The target was a helix-turn-helix transcriptional regulator from Cystobacterineae, possibly a single domain of it: MSGLRRRILVGPTSRNIAESWKAPRAAVLRPIQESFFEQRALELTYRANDVRTVRVVEPHYLLLSWPAWFLLVWDHLRGAVRMLRVDRIESARLTGSTFRVRSSESMLATLGDVFAAL

The starting binder was a nanobody: QVQLVESGGGSVQAGGSLRLSCAASGSVSDFLRLGWFRQAPGKEREGVAALNNVAGKPYYADSVKGRFTVSLDNAKNTVYLQMNSLKPEDTALYYCAADDELSLDILSPKGIDYWGQGTQVTVSA

The site spanned a target helix carrying Asn16 and Ser20, strands presenting the nonpolar Phe70 and Met83 near Arg55 and Arg82, a turn at Asn49, and a stretch around Thr110. All three CDR loops of the binder reached it. Numbering is sequential along each chain, with no antibody scheme applied.

Every structure here was computed, and every effect on binding is a prediction from the modelled interface rather than a measurement. Each design was made by editing the best binder so far, the incumbent, and was compared with it.

## Design 1: CDR1 and CDR3

The variant carrying D30F, L32Y and D100E had a lower estimated affinity than the incumbent, the starting binder. Binder Asp30 had hydrogen-bonded to target Ser20, Leu32 had rested against target Phe70, Met83 and Arg85, and Asp100 had hydrogen-bonded to target Asn49. All three replacements were larger and may have crowded the interface, but the variant could not be placed reliably, so the cause stayed unknown.

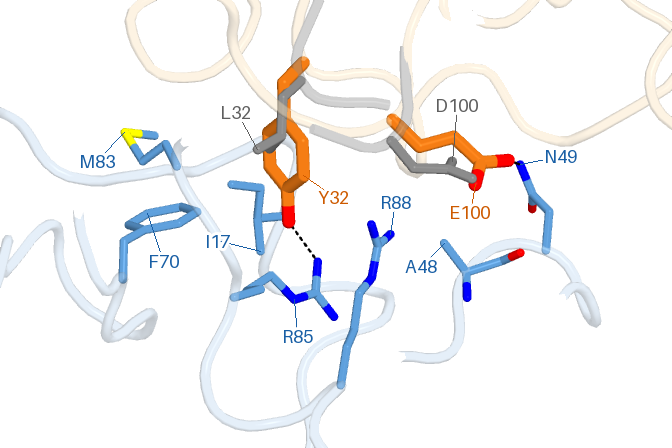
L32Y and D100E near target Asn49, Phe70, Met83 and Arg85, with old side chains gray, new ones orange and target residues blue. Only one of the repeated predictions is pictured each time, with dashes for its possible hydrogen bonds; only those that persist from model to model count as bonds in the text.

## Design 2: Two CDR3 positions

With L102V and I106S, predicted affinity rose, and this design became the incumbent. The shorter Val102 stayed against target Met83, though without leucine's backbone hydrogen bond to it or its contact with target Leu111. Ile106 had only grazed target Thr110, whereas Ser106 formed a backbone-mediated hydrogen bond with it. Binder Val54, Ala55 and Glu101 also gained packing, while Leu104 lost some. The smaller side chains may have let the loops settle differently, but neither edit was tested alone.

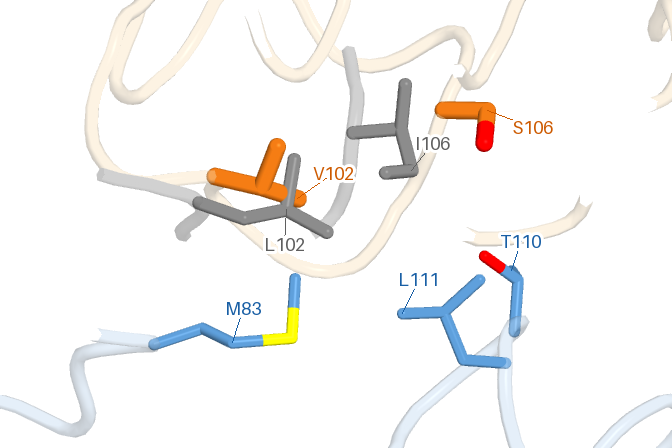
L102V and I106S with target Met83, Thr110 and Leu111.

## Design 3: Position 103

S103D, in CDR3, was classed by prediction as affinity-reducing. Neither serine nor aspartate held a lasting contact with the target, and elsewhere binder Tyr114 lost its hydrogen bond to target Asn49. In this setting the new charge had no partner, which may have made it a liability.

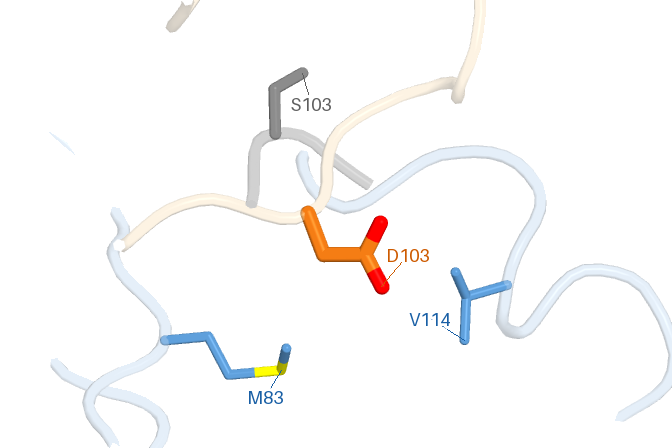
S103D with target Met83 and Val114, the old binder overlaid on the new pose.

## Design 4: Along CDR3

For D100Y, S106V and Y114F, the computational call was worse. Tyr100 kept the hydrogen bond to target Asn49 and spread its packing from target Ala48 to Asn49 and Arg88. However, Val106 lost serine's bond to target Thr110, and Phe114, lacking a hydroxyl, let go of target Asn49. Binder Leu104 also lost contacts. These losses may have outweighed the extra packing.

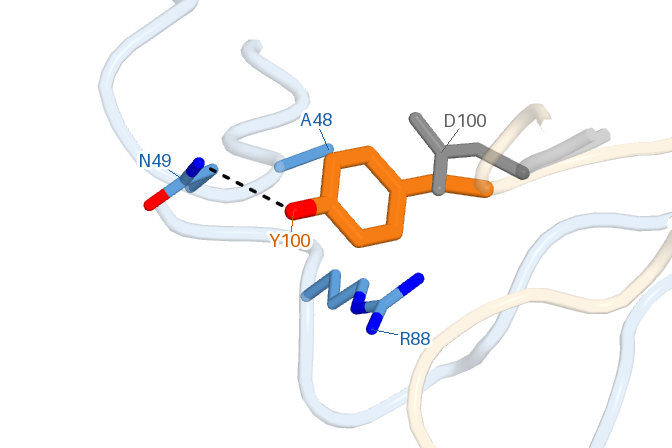
D100Y with target Ala48, Asn49 and Arg88.

## Design 5: The middle of CDR3

The V102L, D105N and S106I variant had an estimated affinity close to that of the incumbent, which stayed in place. Two edits restored starting residues: Leu102 regained its backbone bond to target Met83 and its contact with Leu111, while Ile106 again only skimmed target Thr110. Asn105 gave up aspartate's faint touch on target Ala109 and Thr110. Gains and losses may have cancelled, or D105N may have offset the reversions.

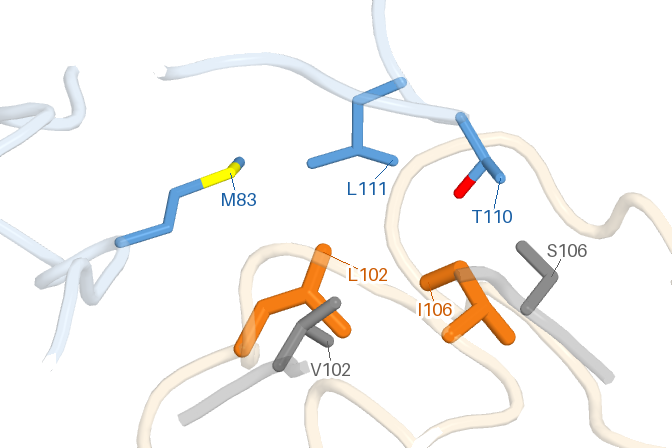
V102L and S106I with target Met83, Thr110 and Leu111.

## Design 6: Position 100

With D100H in CDR3, predicted affinity fell. Histidine still lay against target Ala48 but did not reproduce aspartate's hydrogen bond to target Asn49. Binder Tyr114 lost its own bond to that residue, and Leu104 left target Met83. A new salt bridge from binder Asp30 to target Arg88 apparently did not compensate.

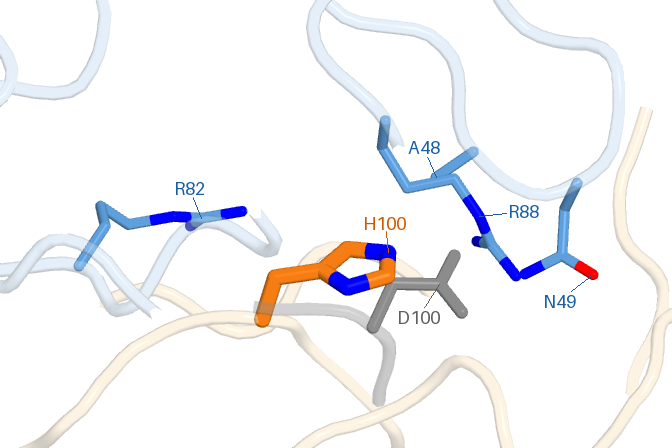
D100H with target Ala48, Asn49, Arg82 and Arg88.

## Design 7: Position 114

Y114R, near the end of CDR3, fell into the affinity-reducing class in the prediction. Tyrosine had hydrogen-bonded to target Asn49, whereas the flexible arginine only brushed target Ala48, Asn49 and Val51. Binder Glu101 and Leu104 lost contacts too, suggesting that the rigid ring had helped position the loop.

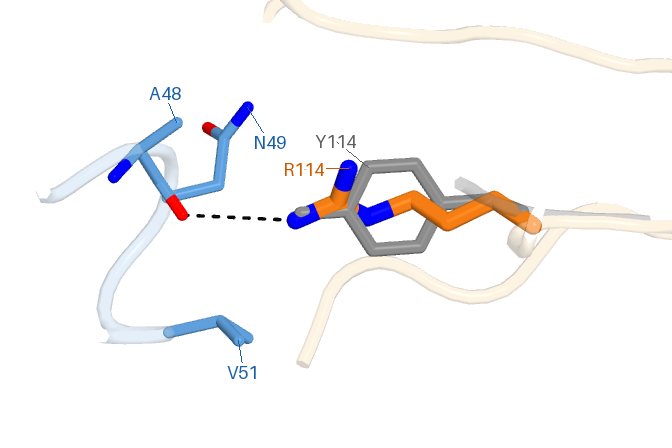
Y114R with target Ala48, Asn49 and Val51, the old binder overlaid on the new pose.

## Design 8: Within CDR1

S29R with F31N drew a computed call of far worse. Binder Ser29 had lain lightly against the target helix around Asn16 and Ser20, and Phe31 had made only glancing contact with target Asn49. The variant had no dependable pose. Such faint contacts do not explain the drop, though arginine may have lacked room, or phenylalanine may have supported the loop's shape.

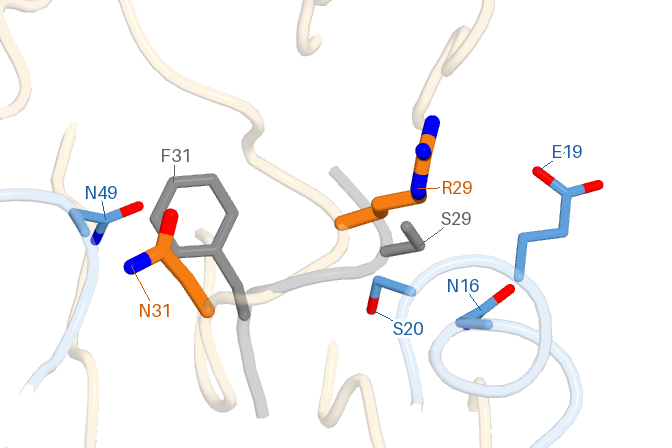
S29R and F31N with target Asn16, Glu19, Ser20 and Asn49.

## Design 9: Three CDR3 positions

The variant combining D100H, S103D and K110R was estimated to bind more tightly than the incumbent, and replaced it. His100 kept aspartate's contacts with target Ala48 and Asn49, reached target Val51, and formed backbone-mediated hydrogen bonds with target Tyr46 and Arg88. Binder positions 103 and 110 had previously made no stable contact. Now Asp103 formed a salt bridge with target Arg82, while Arg110 lay against target Arg78 and Ala80 and made a backbone-mediated bond with Arg82. Binder Asp99 also paired with that arginine.

D100H and S103D had each lowered predicted affinity alone, so their value depended on context. Arg110 may have helped seat the loop, but K110R was never isolated.

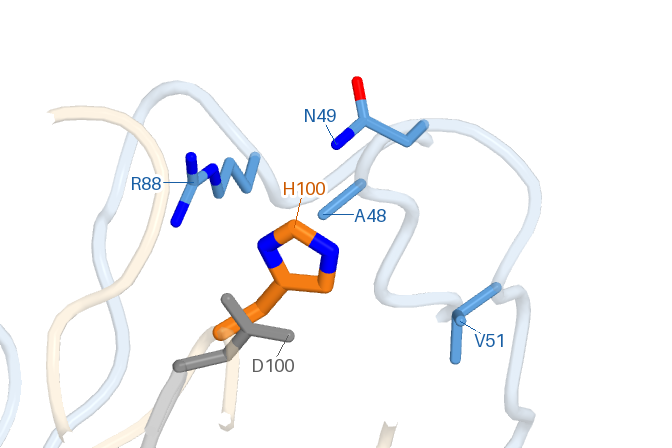
D100H with target Ala48, Asn49, Val51 and Arg88.

## Design 10: CDR2 and CDR3

With Y59R and E101L, predicted affinity dropped sharply. Binder Tyr59 had packed against and hydrogen-bonded to target Thr110, which arginine scarcely reached. Leu101 preserved glutamate's packing against target Tyr46, Arg82 and Leu84, but could not form its salt bridges with target Arg55 and Arg82. Losing an acid beside these arginines was plausibly costly, even though it ended a like-charge approach to target Asp75. Either edit could have contributed.

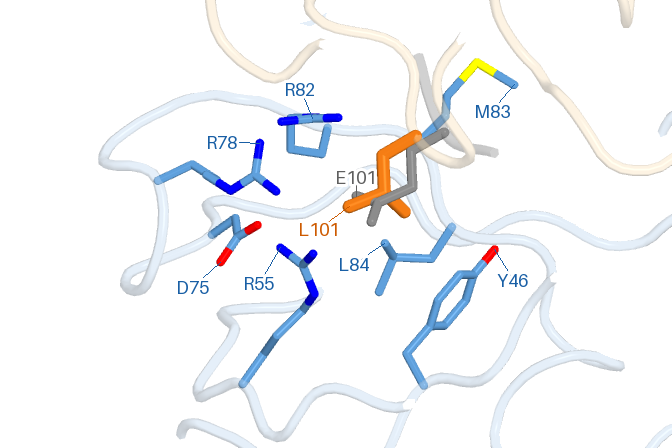
E101L with target Tyr46, Arg55, Asp75, Arg82 and Leu84.

## Design 11: An acidic swap in CDR3

D103E was predicted to be strongly affinity-reducing. Glutamate retained the salt bridge with target Arg82 but lost aspartate's packing against it, and binder Arg110 slipped off target Arg78. With charge unchanged, the extra methylene probably disturbed a close fit.

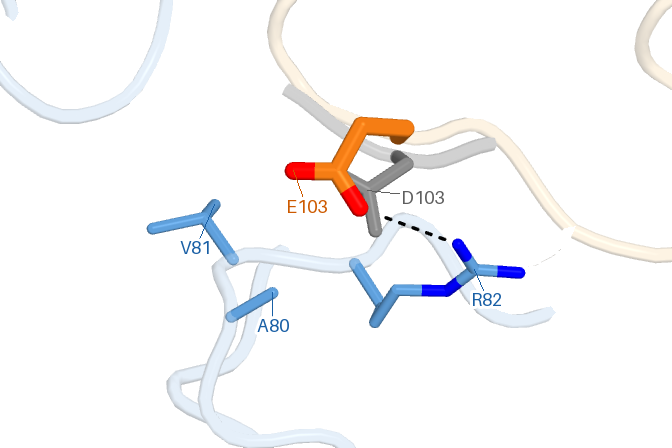
D103E with target Ala80, Val81 and Arg82.

## Design 12: Positions 52 and 101

The modelled verdict on N52D with E101G was far worse. Asn52, in CDR2, had been only marginally in touch with target Leu111, and aspartate would put a charge near that nonpolar residue. Glycine removed the Glu101 side chain that had paired with target Arg55 and Arg82, and may have loosened CDR3. No trustworthy pose emerged to test either explanation.

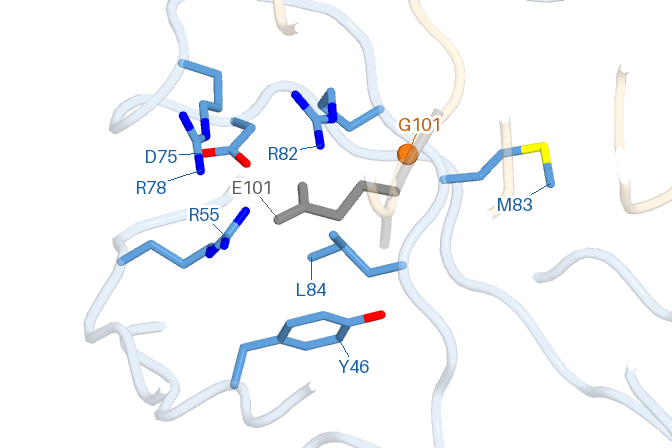
E101G with target Tyr46, Arg55, Asp75, Arg82 and Leu84.

## Design 13: Position 32

The L32M variant, edited in CDR1, had a lower estimated affinity than the incumbent. Methionine kept leucine's packing against target Phe70 and Arg85 and also reached target Ile17. Yet binder His100 and Gly111 lost backbone-mediated bonds with target Tyr46 and Arg82, respectively. The longer side chain may have shifted the binder at CDR3's expense.

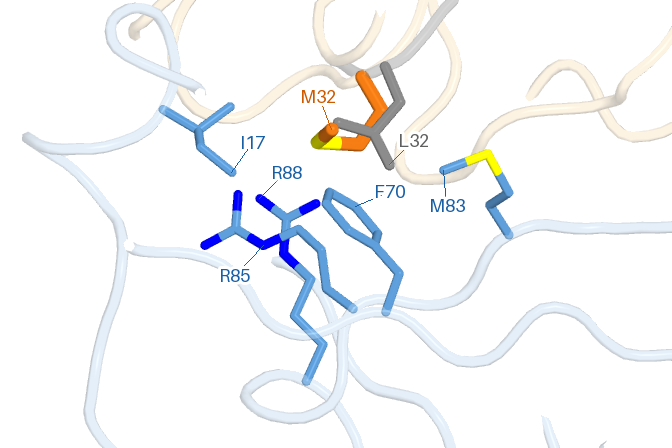
L32M with target Ile17, Phe70 and Arg85.

## Design 14: Positions 100, 101 and 111

With H100D, E101D and G111N, all in CDR3, predicted affinity was much lower. Asp100 kept the bond to target Asn49 but lost target Tyr46 and Val51. Asp101 still paired with target Arg55 and Arg82 and added Arg78, but no longer packed against Tyr46 or Arg82. Asn111 retained glycine's bond with target Arg82 and also engaged Arg78. Meanwhile binder Asp99 lost its salt bridge, and Leu104 its backbone bond to target Val81. The new polar contacts seemingly could not replace the earlier fit.

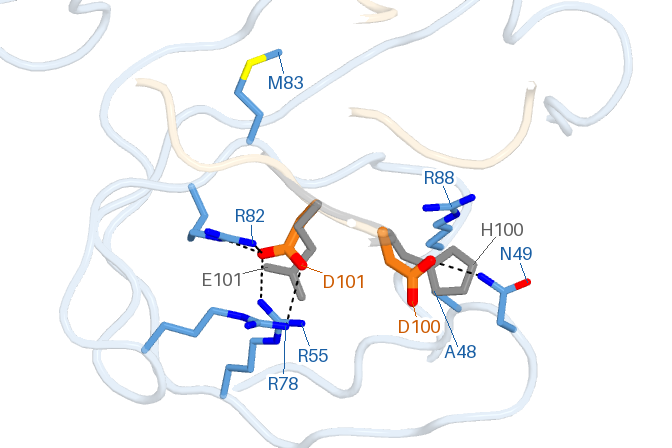
E101D and H100D with target Ala48, Asn49, Arg55, Arg78, Arg82 and Arg88.

## Design 15: Positions 32, 110 and 114

L32Q, R110K and Y114F were together classed as strongly affinity-reducing in the prediction. The polar Gln32 hydrogen-bonded to the backbone of target Met83 but left target Phe70. Lys110 kept the backbone-mediated bond with target Arg82, without arginine's packing against Arg78 and Ala80. Phe114 still touched target Val51 but lost tyrosine's hydrogen bond and packing with target Asp50. Each edit surrendered something, so blame could not be assigned.

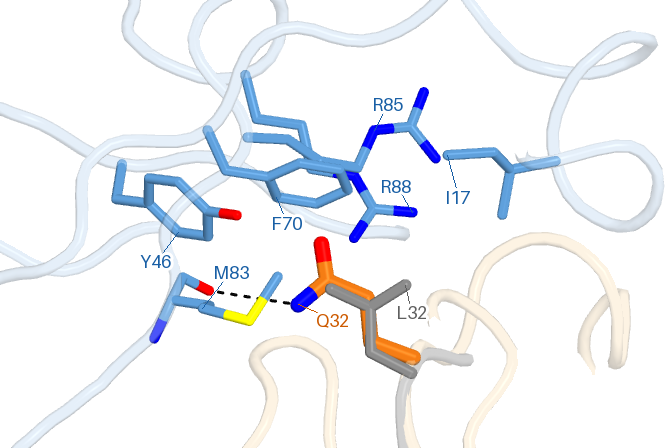
L32Q with target Phe70, Met83 and Arg85.

## Design 16: Position 58

P58A, in CDR2, received a computed call of better and became the incumbent. Neither proline nor alanine was in sustained contact with the target, but the neighbouring binder Lys57 gained packing against target Val114. The effect was probably indirect: removing proline's ring frees the backbone, which may have let Lys57 move closer.

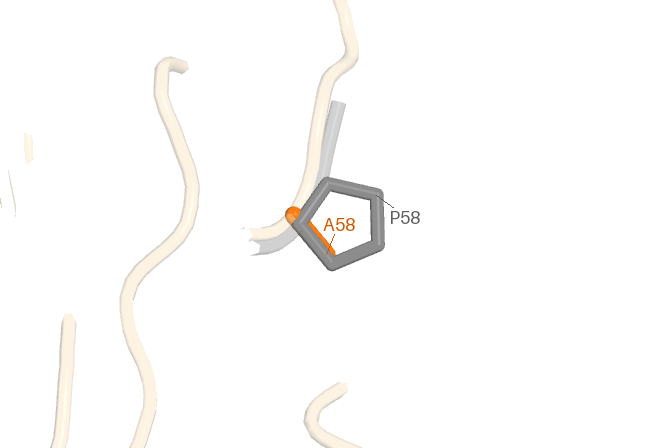
P58A, with no target residue near enough to be drawn.

## Design 17: Positions 32, 103 and 114

The L32V, D103E and Y114R variant was estimated to bind far more weakly than the incumbent. The shorter Val32 lost target Phe70 and Arg85. Glu103 again kept the salt bridge with target Arg82 without the packing, and Arg114 abandoned target Asp50 and Val51, merely grazing Asn49. The result agreed with the earlier single edits at 103 and 114, leaving valine's share uncertain.

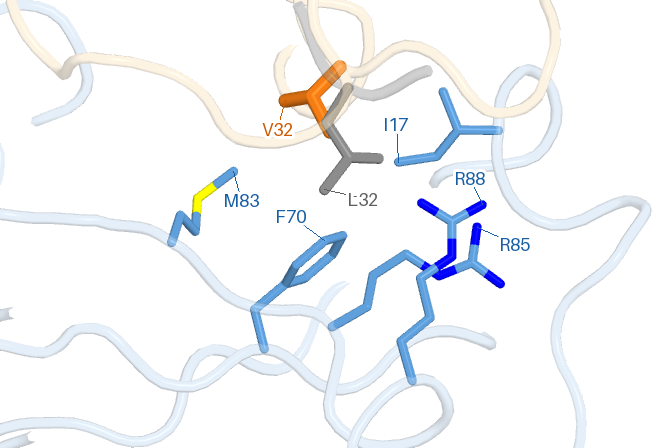
L32V with target Phe70, Met83 and Arg85.

## Design 18: Positions 52, 113 and 114

With N52R, D113E and Y114F, predicted affinity fell steeply. Arg52 turned asparagine's faint contacts into a hydrogen bond with target Thr110 and packing against target Leu111. Binder Glu113 traded aspartate's contact with target Val51 for a salt bridge with target Arg78. Phe114 lost target Asp50 and hardly reached Val51, from which binder His100 also withdrew. Release of this turn may have outweighed the new bonds.

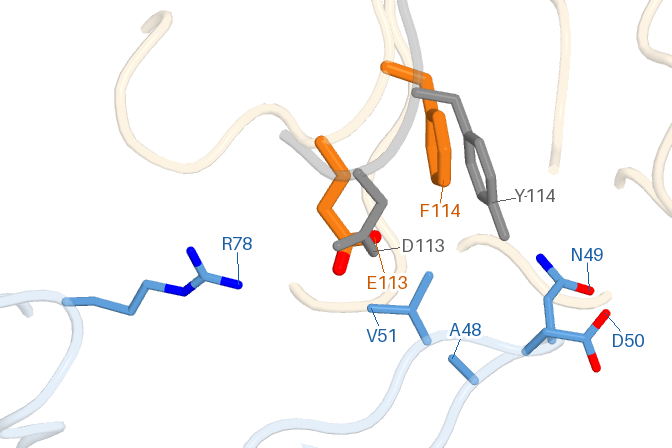
Y114F and D113E with target Asn49, Asp50, Val51 and Arg78.

## What the predictions favored

Design 16 was the best overall, carrying P58A, D100H, L102V, S103D, I106S and K110R. Its modelled interface was confident, and its predicted affinity was far above that of the starting binder.

Its sequence was: QVQLVESGGGSVQAGGSLRLSCAASGSVSDFLRLGWFRQAPGKEREGVAALNNVAGKAYYADSVKGRFTVSLDNAKNTVYLQMNSLKPEDTALYYCAADHEVDLDSLSPRGIDYWGQGTQVTVSA

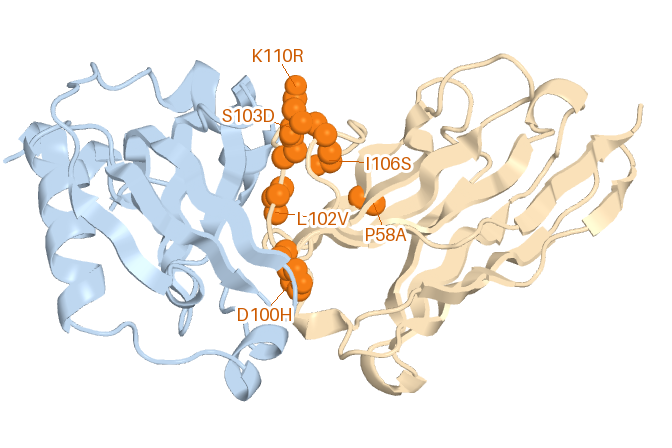
The final complex, with the target pale blue, the binder pale orange and side chains that differ from the start as orange spheres.

The predictions favored a CDR3 that met the target's arginines with acids of suitable length: Glu101 for target Arg55 and Arg82, and Asp99 and Asp103 for Arg82. Binder Val102 and Leu104 added backbone bonds and nonpolar packing along target Val81 to Met83. At the turn from target Ala48 to Val51, the preferred residues were rings able to hydrogen-bond, His100 and Tyr114. His100 and Asp103 were favored only as a set with Arg110.

Outside CDR3, the best model covered target Phe70 with the nonpolar Leu32 and Val54, met the target helix with the small, polar Ser29 and Asp30, and engaged target Thr110 and Asp113 through Tyr59 and Lys57, beside alanine at 58.

The clearest things to avoid, each predicted from a single edit, were glutamate at binder position 103, methionine at 32 and arginine at 114. Designs that replaced Glu101 or removed the Tyr114 hydroxyl also fared worse, though always with other edits present. Added contacts were a poor guide when they came at the cost of the fit around target Arg82 and the Asn49 turn.